# An antibody Fv against a Pseudomonadota ATP-binding protein

The target is an ATP-binding protein from Pseudomonadota, and the sequence used here may be a single domain of it.

Target sequence: MNIQIADITLHIDESLDAENRARIETAIRAVDGVVSVHAQTDRPHLMIVGYNPEKTSSAAILEAATAQGIHAELIGL

The site is a surface of β-strands and adjoining loops. It includes the target's strand from Ala6 to His11, Leu46 on another strand, and the C-terminal stretch from His71 to Leu77. Its hydrophobic side chains lie among charged ones such as Asp13, Arg43 and Glu73.

Starting Fv: VH: QVQLKESGPGLVAPSQSLSITCTVSGLSLTEHGMNWVRQPPGKGLEWLGMILKYGATYYNSTLKSRLSISKDNSKSQIFLKMNSLQTIDDARYYCVRKEKERGVFAYWGQGTLVTVSA VL: QAVVTQESALTTSPGETVTLTCRSSTGAVKDGHYANWVQEKPDHLFTGLIGATSNRGPGVPARFSGSLIGDKAALTITGAQTEDEAIYFCALWYDVQWVFGGGTKLTVL

Predicted complex (target, then binder):
Amino acid sequence: MNIQIADITLHIDESLDAENRARIETAIRAVDGVVSVHAQTDRPHLMIVGYNPEKTSSAAILEAATAQGIHAELIGL
Amino acid sequence: QVQLKESGPGLVAPSQSLSITCTVSGLSLTEHGMNWVRQPPGKGLEWLGMILKYGATYYNSTLKSRLSISKDNSKSQIFLKMNSLQTIDDARYYCVRKEKERGVFAYWGQGTLVTVSA
Amino acid sequence: QAVVTQESALTTSPGETVTLTCRSSTGAVKDGHYANWVQEKPDHLFTGLIGATSNRGPGVPARFSGSLIGDKAALTITGAQTEDEAIYFCALWYDVQWVFGGGTKLTVL
Repeated sequence: MNIQIADITLHIDESLDAENRARIETAIRAVDGVVSVHAQTDRPHLMIVGYNPEKTSSAAILEAATAQGIHAELIGL
Repeated sequence: QVQLKESGPGLVAPSQSLSITCTVSGLSLTEHGMNWVRQPPGKGLEWLGMILKYGATYYNSTLKSRLSISKDNSKSQIFLKMNSLQTIDDARYYCVRKEKERGVFAYWGQGTLVTVSA
Repeated sequence: QAVVTQESALTTSPGETVTLTCRSSTGAVKDGHYANWVQEKPDHLFTGLIGATSNRGPGVPARFSGSLIGDKAALTITGAQTEDEAIYFCALWYDVQWVFGGGTKLTVL
């Protein structure tokens, strides 16, 4: 059984400061099956999330973000 | 059930701006994003950009400086504006919705032909 | 900007299996490119066939399948039909934008 890592791009509508961005990243990383969260300073509305699709889903990752009180949606799908 | 219909000016003079309206029925723009795609005569498809359900926009990087996508949720309308048109912008312009679950470019309008000529 | 490359033209016969490919200038095509396939028939009739590499759209015949083969995305038509004569476009997602390939004209003789 091989682990296949999926990527998904999350768009966050709000302009988050560093503290709030770290809070959102922490919430996403806490989802069992999330392997990585990448955020680039020149793309402040995007997070690229790597995850194990046998453990979690893009829908669960989106919910982890929106449960923090922000407006987000998956793009690329 | 879902219907998309583009309406545009047909003919545009060089260096002028293009405005196209996509009128949507059978779905709510507060729940769905939308894409714009064009096809120059006898050529392939070019993705122009998209607007997300909350209003954020993403654009084809080669055209970004000339494009603006917006919407009016209450009128079920999505707008494409493109500045500084030249003959290379001759194309049929489409609004296109992706089907969420399968990620397919599933719903296409009929397209509106735009010709740039003096 | 990334370039997406497809065969210009392919010819097949009714009942044969044909595979169309979609190459990325940035390297191997992966599931994160969410490869899409769109069929164009006259006059400007567009049908979305495949999304996210392998997901067949609603009402799309089972003979159409999507996959990754080597470094490319692929559309396979198993048992081609005369009505499958069309232009087929692939599109790949590059983090913030879609890029379409140039299209493959499939002739069924």

Residues are numbered sequentially along each chain, without an antibody numbering scheme. Every structure and effect described here is a prediction, and none comes from a binding measurement. Each trial is made on, and compared with, the working design, meaning the best one up to that point.

## CDR-H2 and CDR-L3 around the target's Ile75

Trial 1 makes the heavy-chain replacements L52S/K53V. In CDR-H2, Leu52 rests against the target's His11, Glu73 and Ile75, while Lys53 lies along Glu73 and hydrogen-bonds to it through the backbone. The variant ranks far worse, and the model cannot place it reliably. Losing hydrophobic bulk or a positive charge near the glutamate could be responsible, but the two effects cannot be separated.

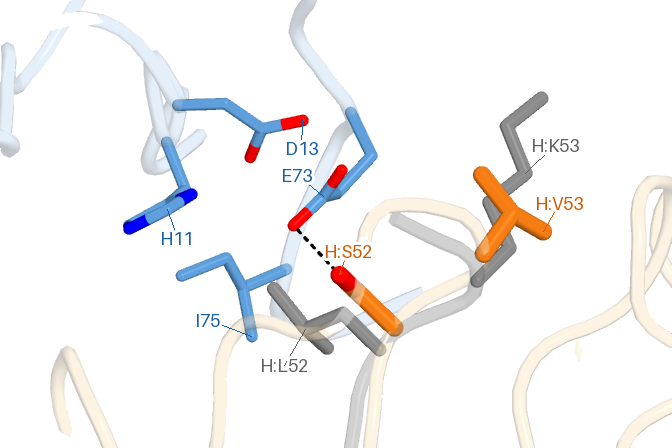
Heavy-chain L52S/K53V beside the target's His11, Asp13, Glu73 and Ile75, with old side chains in gray, new ones in orange and target residues in blue. Only one of the repeated predictions is pictured each time, with dashes for its possible hydrogen bonds; the text counts only contacts that most of the models share.

Trial 2 tests light-chain D95G in CDR-L3, where the aspartate only grazes the target's Thr9, Arg43 and Ile75. The ranking hardly moves, and the working design stays. The glycine skims the target's Leu46 and Ile75, light-chain Val96 reaches Arg43, and heavy-chain Met50 loses Ile75. The aspartate seems to contribute little here.

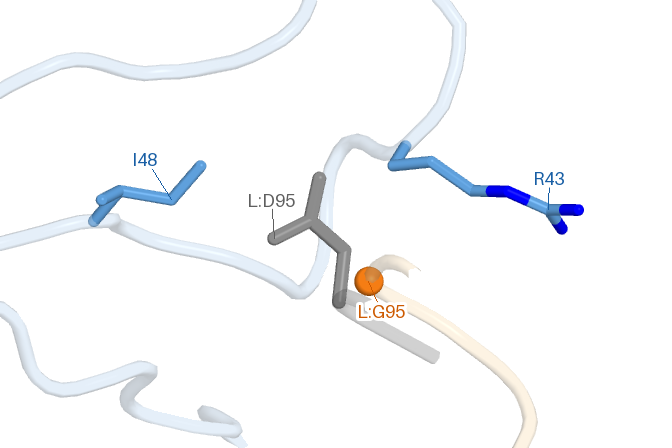
Light-chain D95G with the target's Arg43 and Ile48.

Trial 3 changes heavy-chain Leu52 alone, with L52H, at its contact with the target's His11, Glu73 and Ile75. By the model, this Fv is far less likely to bind, and no dependable complex emerges. A flat, polar imidazole is probably a poor substitute for leucine's nonpolar, branched tip.

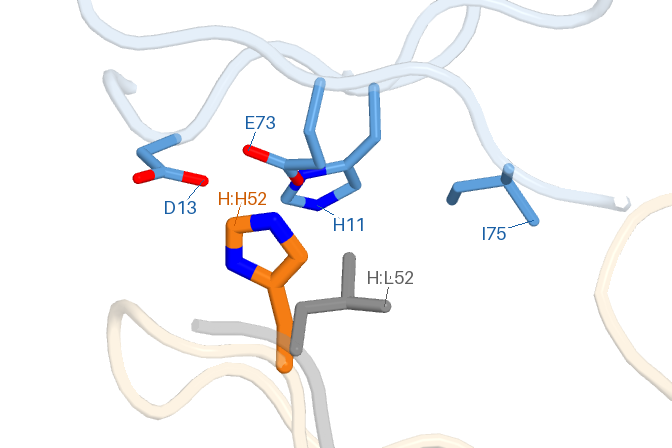
Heavy-chain L52H with the target's His11, Asp13, Glu73 and Ile75.

## CDR-L3 over the target's Ile75 and Gly76

Trial 4 introduces light-chain W93R, replacing a tryptophan that covers the target's Ile75 and Gly76. It underperforms in silico, and its position on the target is uncertain. Neither target residue offers an opposite charge, so burying an arginine there is likely to be costly.

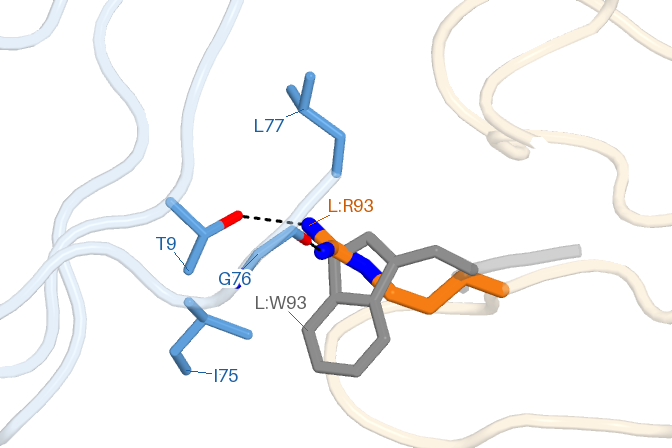
Light-chain W93R with the target's Thr9, Ile75, Gly76 and Leu77.

Trial 5 replaces the same tryptophan over Ile75 and Gly76 through light-chain W93M. The modelled interface improves, and this becomes the working design. Methionine keeps those contacts, while light-chain Val96 gains the target's Leu46 and Ile75. Light-chain Tyr34 adds a hydrogen bond to the backbone of the target's Thr9 but loses Leu77, and heavy-chain Tyr58 loses Leu46. A slimmer nonpolar side chain may let the neighbouring residues settle closer.

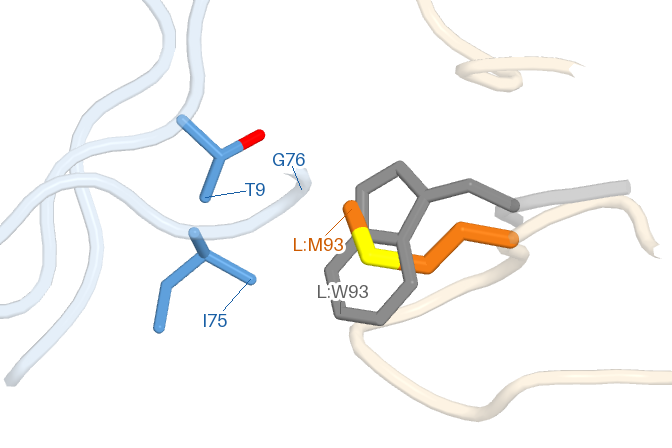
Light-chain W93M with the target's Thr9, Ile75 and Gly76.

## The flanks at the target's Glu73 and Arg43

Trial 6 combines heavy-chain K53Y/K100I. Lys53 sits against the target's Glu73 with a backbone hydrogen bond, and Lys100 in CDR-H3 just brushes the target's Leu77. The pair ranks far worse and yields no trustworthy arrangement. As in trial 1, a positive charge beside Glu73 disappears, which is suggestive, although the second replacement could also be the cause.

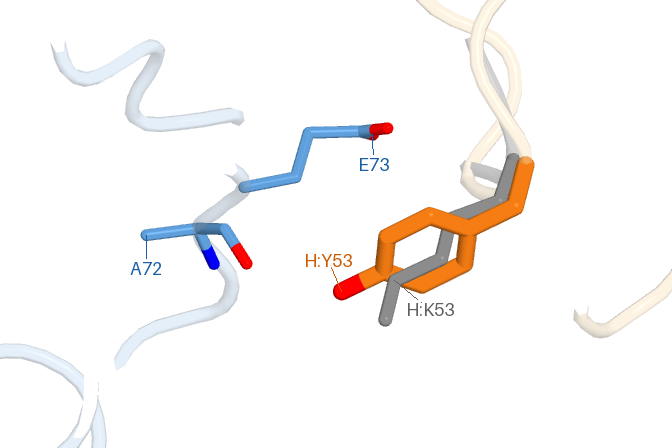
Heavy-chain K53Y near the target's Ala72 and Glu73, with the variant laid onto the earlier design's pose.

In trial 7, heavy-chain L52I swaps the leucine touching the target's His11, Glu73 and Ile75 for its isomer. The modelled interface deteriorates. Isoleucine retains only His11, and heavy-chain Tyr58 shifts its packing from the target's His11 to Leu46. New contacts from heavy-chain Tyr54 to the target's Ala72 and from light-chain Tyr34 to Leu77 do not compensate. Shape appears to matter as well as hydrophobicity, since isoleucine branches closer to the backbone.

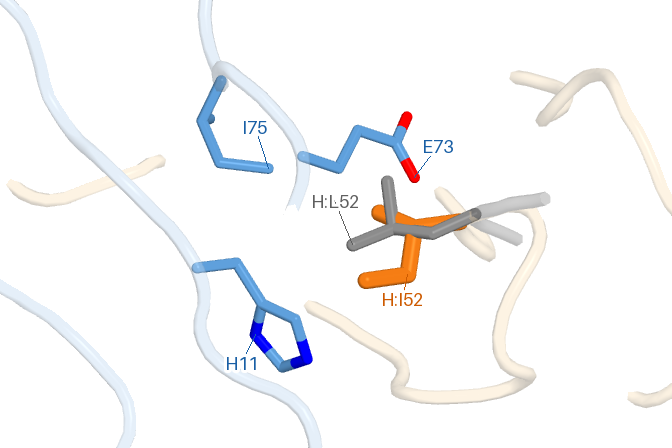
Heavy-chain L52I with the target's His11, Glu73 and Ile75.

Trial 8 makes light-chain D95Y, at an aspartate that now forms a salt bridge with the target's Arg43. The variant performs about equally in silico and is not kept. Tyrosine hydrogen-bonds to the target's Gln40 and lies against Arg43, Leu46 and Ile48, with small contact shifts elsewhere. The added packing may simply offset the lost charge pair.

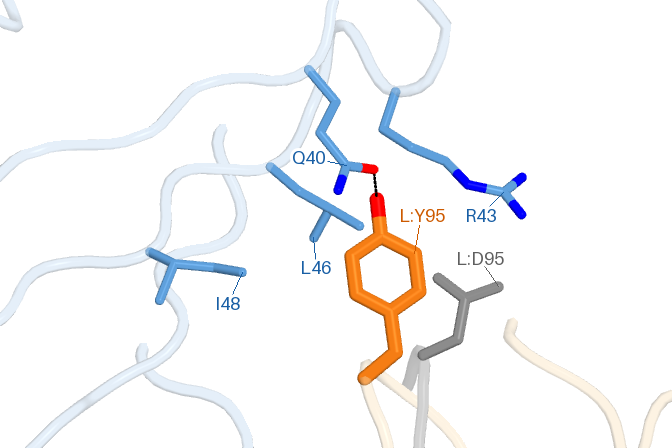
Light-chain D95Y with the target's Gln40, Arg43, Leu46 and Ile48.

Trial 9 pairs heavy-chain K53R with light-chain M93W. The lysine contacts the target's Glu73, and the methionine covers Ile75 and Gly76. This combination is less likely to bind, by the model. Both new residues keep their predecessors' contacts, but light-chain Tyr34 trades its bond to the target's Thr9 backbone for contact with Leu77, and light-chain Val96 loses Ile75. This partly reverses trial 5, which points toward the tryptophan.

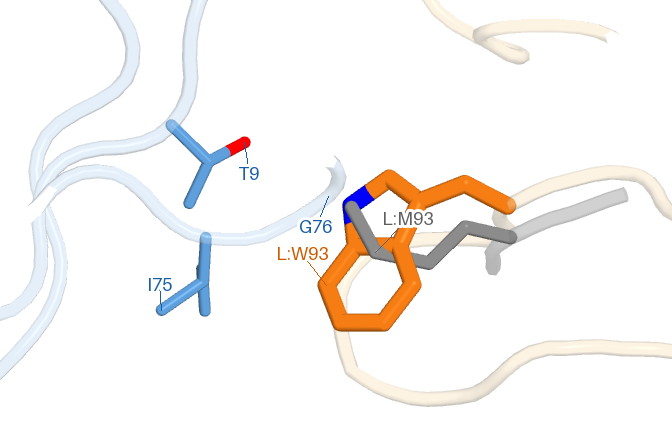
Light-chain M93W with the target's Thr9, Ile75 and Gly76.

Trial 10 pairs heavy-chain K53R with light-chain M93V, again replacing the lysine at the target's Glu73 and the methionine over Ile75 and Gly76. It outperforms the working design in silico, and both replacements are carried forward. Arginine stays against Glu73 without the backbone hydrogen bond, and valine only skims Ile75 and Gly76. Heavy-chain Tyr58 regains the target's Leu46, while light-chain Tyr34 regains Leu77 but loses its bonds to the Asp7 and Thr9 backbone.

These contacts do not readily explain the gain, and neither replacement can take sole credit. Trials 9 and 10 do differ only at light-chain position 93, so with the arginine present, valine is predicted to suit that site better than tryptophan.

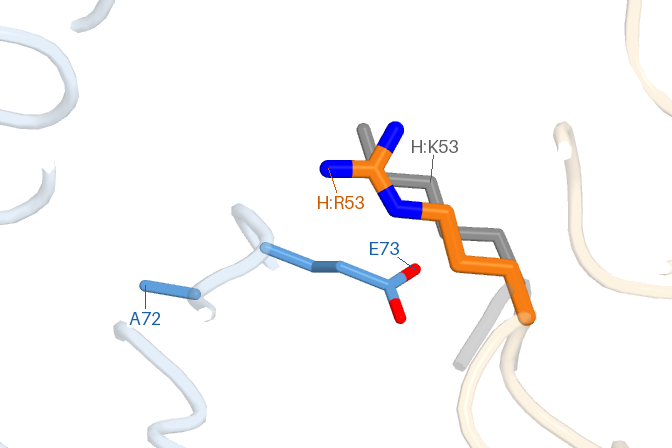
Heavy-chain K53R with the target's Ala72 and Glu73.

Trial 11 repeats light-chain D95Y on the new working design, where the aspartate still pairs with the target's Arg43. The ranking is again essentially unchanged, so aspartate stays. Tyrosine spreads over the target's Thr9, Arg43, Leu46 and Ile48, and heavy-chain Leu52 picks up Ile75. Together with the glycine result, this suggests a tolerant position where extra contacts bring little.

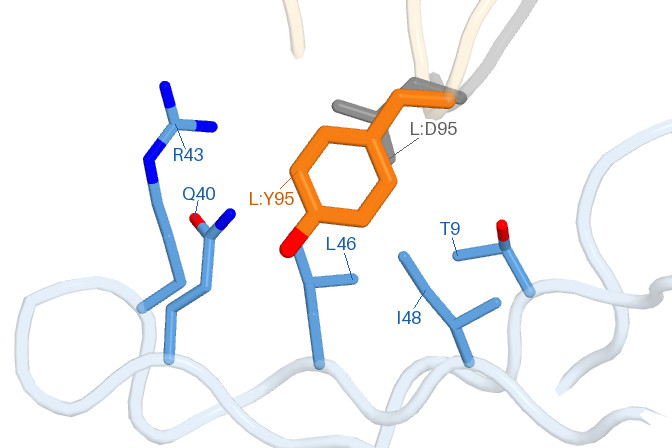
Light-chain D95Y with the target's Thr9, Gln40, Arg43, Leu46 and Ile48.

## CDR-L1 at the target's chain ends

Trial 12 tests light-chain Y34G, removing a ring that lies against the target's Ile8, Gly76 and Leu77. The variant underperforms by a wide margin in silico, with no reliable placement. Glycine probably leaves this largely nonpolar patch uncovered and may also loosen the loop.

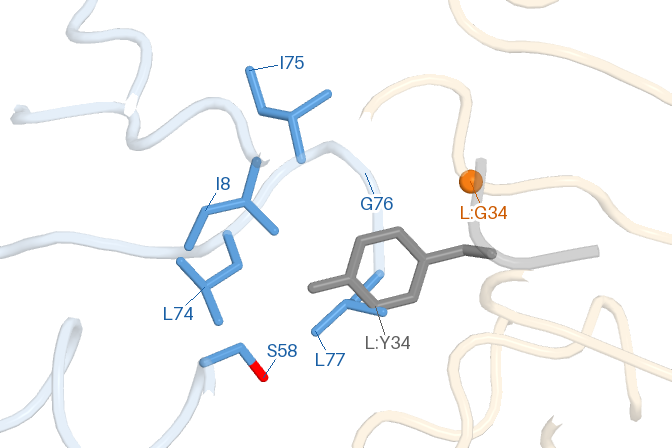
Light-chain Y34G with the target's Ile8, Ser58 and Leu74 to Leu77.

Trial 13 makes light-chain D31F, at a residue in glancing contact with the target's Ala6 and Pro53. By the model, binding is about as likely as before, and the replacement is dropped. Phenylalanine merely brushes the target's Ala6 and Tyr51, apparently too far out to bury much of its ring.

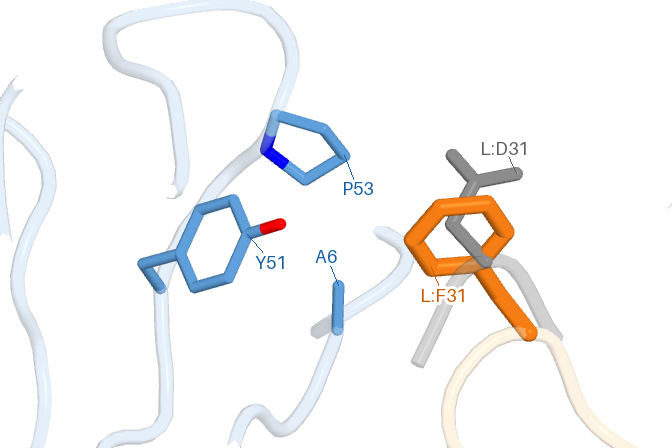
Light-chain D31F with the target's Ala6, Tyr51 and Pro53.

Trial 14 introduces light-chain G32T, where the glycine makes faint contact with the target's Asp7 and Ile8. It ranks level with the working design, which is retained. Threonine fits against the target's Ala6, Asp7 and Ile8 and hydrogen-bonds to the Asp7 backbone. The contacts do not explain why this brings no gain.

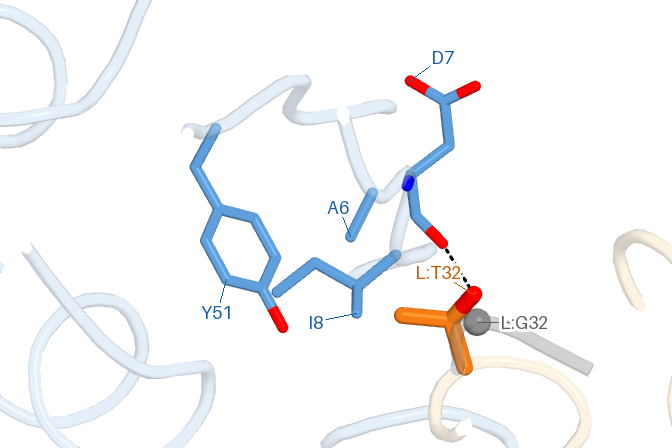
Light-chain G32T with the target's Ala6, Asp7, Ile8 and Tyr51.

Trial 15 combines heavy-chain L52I with light-chain Y34K. The leucine currently touches the target's His11 and Glu73, and the tyrosine meets Ile8, Gly76 and Leu77. The Fv ranks far worse, and the model finds no convincing complex. L52I was unfavorable alone on an earlier design, and lysine puts a charge against nonpolar residues, so both may contribute.

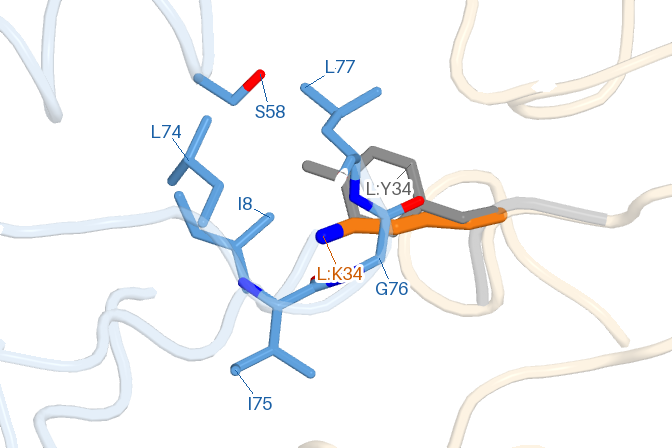
Light-chain Y34K with the target's Ile8, Ser58 and Leu74 to Leu77, with the variant laid onto the earlier design's pose.

## Contacts at the target's Leu46, Asp13 and Ser58

Trial 16 makes light-chain V96Q in CDR-L3, where valine rests on the target's Leu46. The model rates binding as far less likely and cannot settle on an orientation. Glutamine is longer and carries a polar amide, which plausibly disrupts a compact hydrophobic contact.

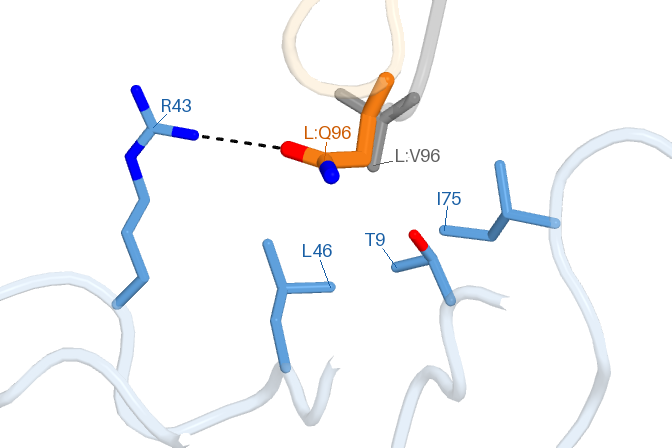
Light-chain V96Q with the target's Thr9, Arg43, Leu46 and Ile75.

Trial 17 tests heavy-chain Y54S in CDR-H2, replacing a ring that leans on the target's Asp13 and His71. The modelled interface improves greatly, and the variant becomes the working design. Serine keeps contact with Asp13, gives up His71 and hydrogen-bonds to the target's His11. A small polar side chain may suit this polar corner by providing that bond without crowding the aspartate.

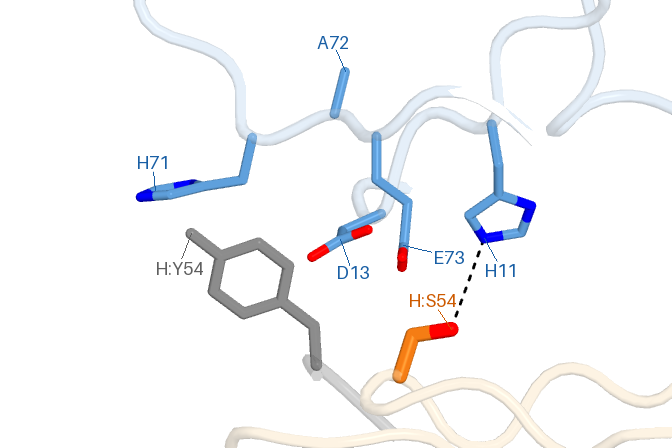
Heavy-chain Y54S with the target's His11, Asp13, His71, Ala72 and Glu73.

Trial 18 introduces light-chain Y34L. The tyrosine covers the target's Ile8, Gly76 and Leu77 and now also hydrogen-bonds to Ser58. The variant ranks far worse, its placement is uncertain, and tyrosine stays. Hydrophobicity alone seems insufficient: like glycine and lysine, leucine lacks the flat ring and its hydroxyl.

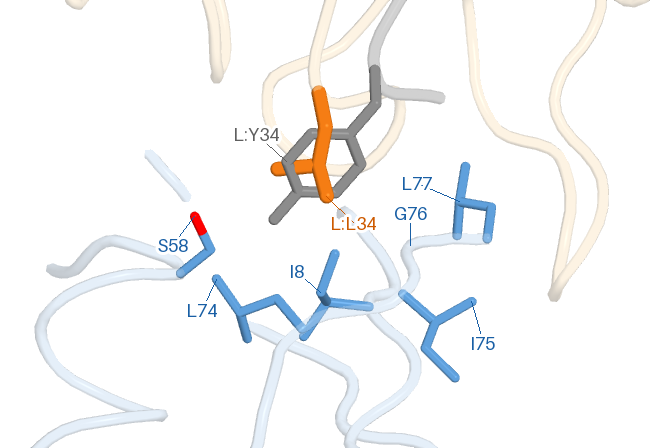
Light-chain Y34L with the target's Ile8, Ser58 and Leu74 to Leu77.

## The resulting interface

The best design overall comes from trial 17 and differs from the start by heavy-chain K53R/Y54S and light-chain W93V. It ranks far better than the starting Fv, and its interface is predicted with confidence.

Final Fv: VH: QVQLKESGPGLVAPSQSLSITCTVSGLSLTEHGMNWVRQPPGKGLEWLGMILRSGATYYNSTLKSRLSISKDNSKSQIFLKMNSLQTIDDARYYCVRKEKERGVFAYWGQGTLVTVSA VL: QAVVTQESALTTSPGETVTLTCRSSTGAVKDGHYANWVQEKPDHLFTGLIGATSNRGPGVPARFSGSLIGDKAALTITGAQTEDEAIYFCALVYDVQWVFGGGTKLTVL

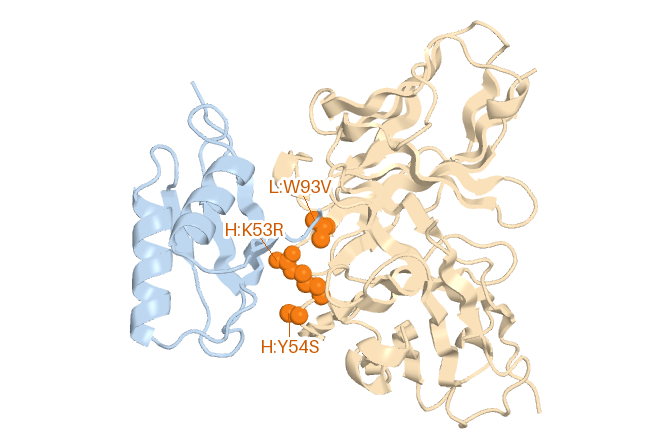
The whole final complex, with the target in pale blue, the binder in pale orange and side chains that differ from the start as orange spheres.

## What the target wants

Around the target's His11, Asp13 and Glu73, the predictions favor leucine at heavy-chain position 52 and a small hydrogen-bonding residue at 54. A positive residue at heavy-chain 53 also looks suitable: arginine forms salt bridges with Asp13 and Glu73 in the final model, although this position was never changed alone.

In the light chain, the predictions favor tyrosine at 34 for the target's Ile8, Ser58, Gly76 and Leu77, valine at 96 for Leu46, and a nonpolar residue smaller than tryptophan at 93. Positions 31, 32 and 95 tolerate the replacements tried without benefiting from them.

Several other residues support the modelled interface but remain untested. Heavy-chain Met50 meets the target's Ile75, heavy-chain Tyr58 meets His11 and Leu46, and heavy-chain Lys98 meets Gly76 and Leu77. Light-chain Trp98 lies against the target's Gly76, and light-chain Lys30 bonds to the Ile5 backbone.

The predictions argue against histidine or isoleucine at heavy-chain 52, and against arginine at light-chain 93, glutamine at light-chain 96 or loss of the light-chain Tyr34 ring. They also give no reason to add bulk just to make more contacts, since each step forward includes a swap to a smaller side chain.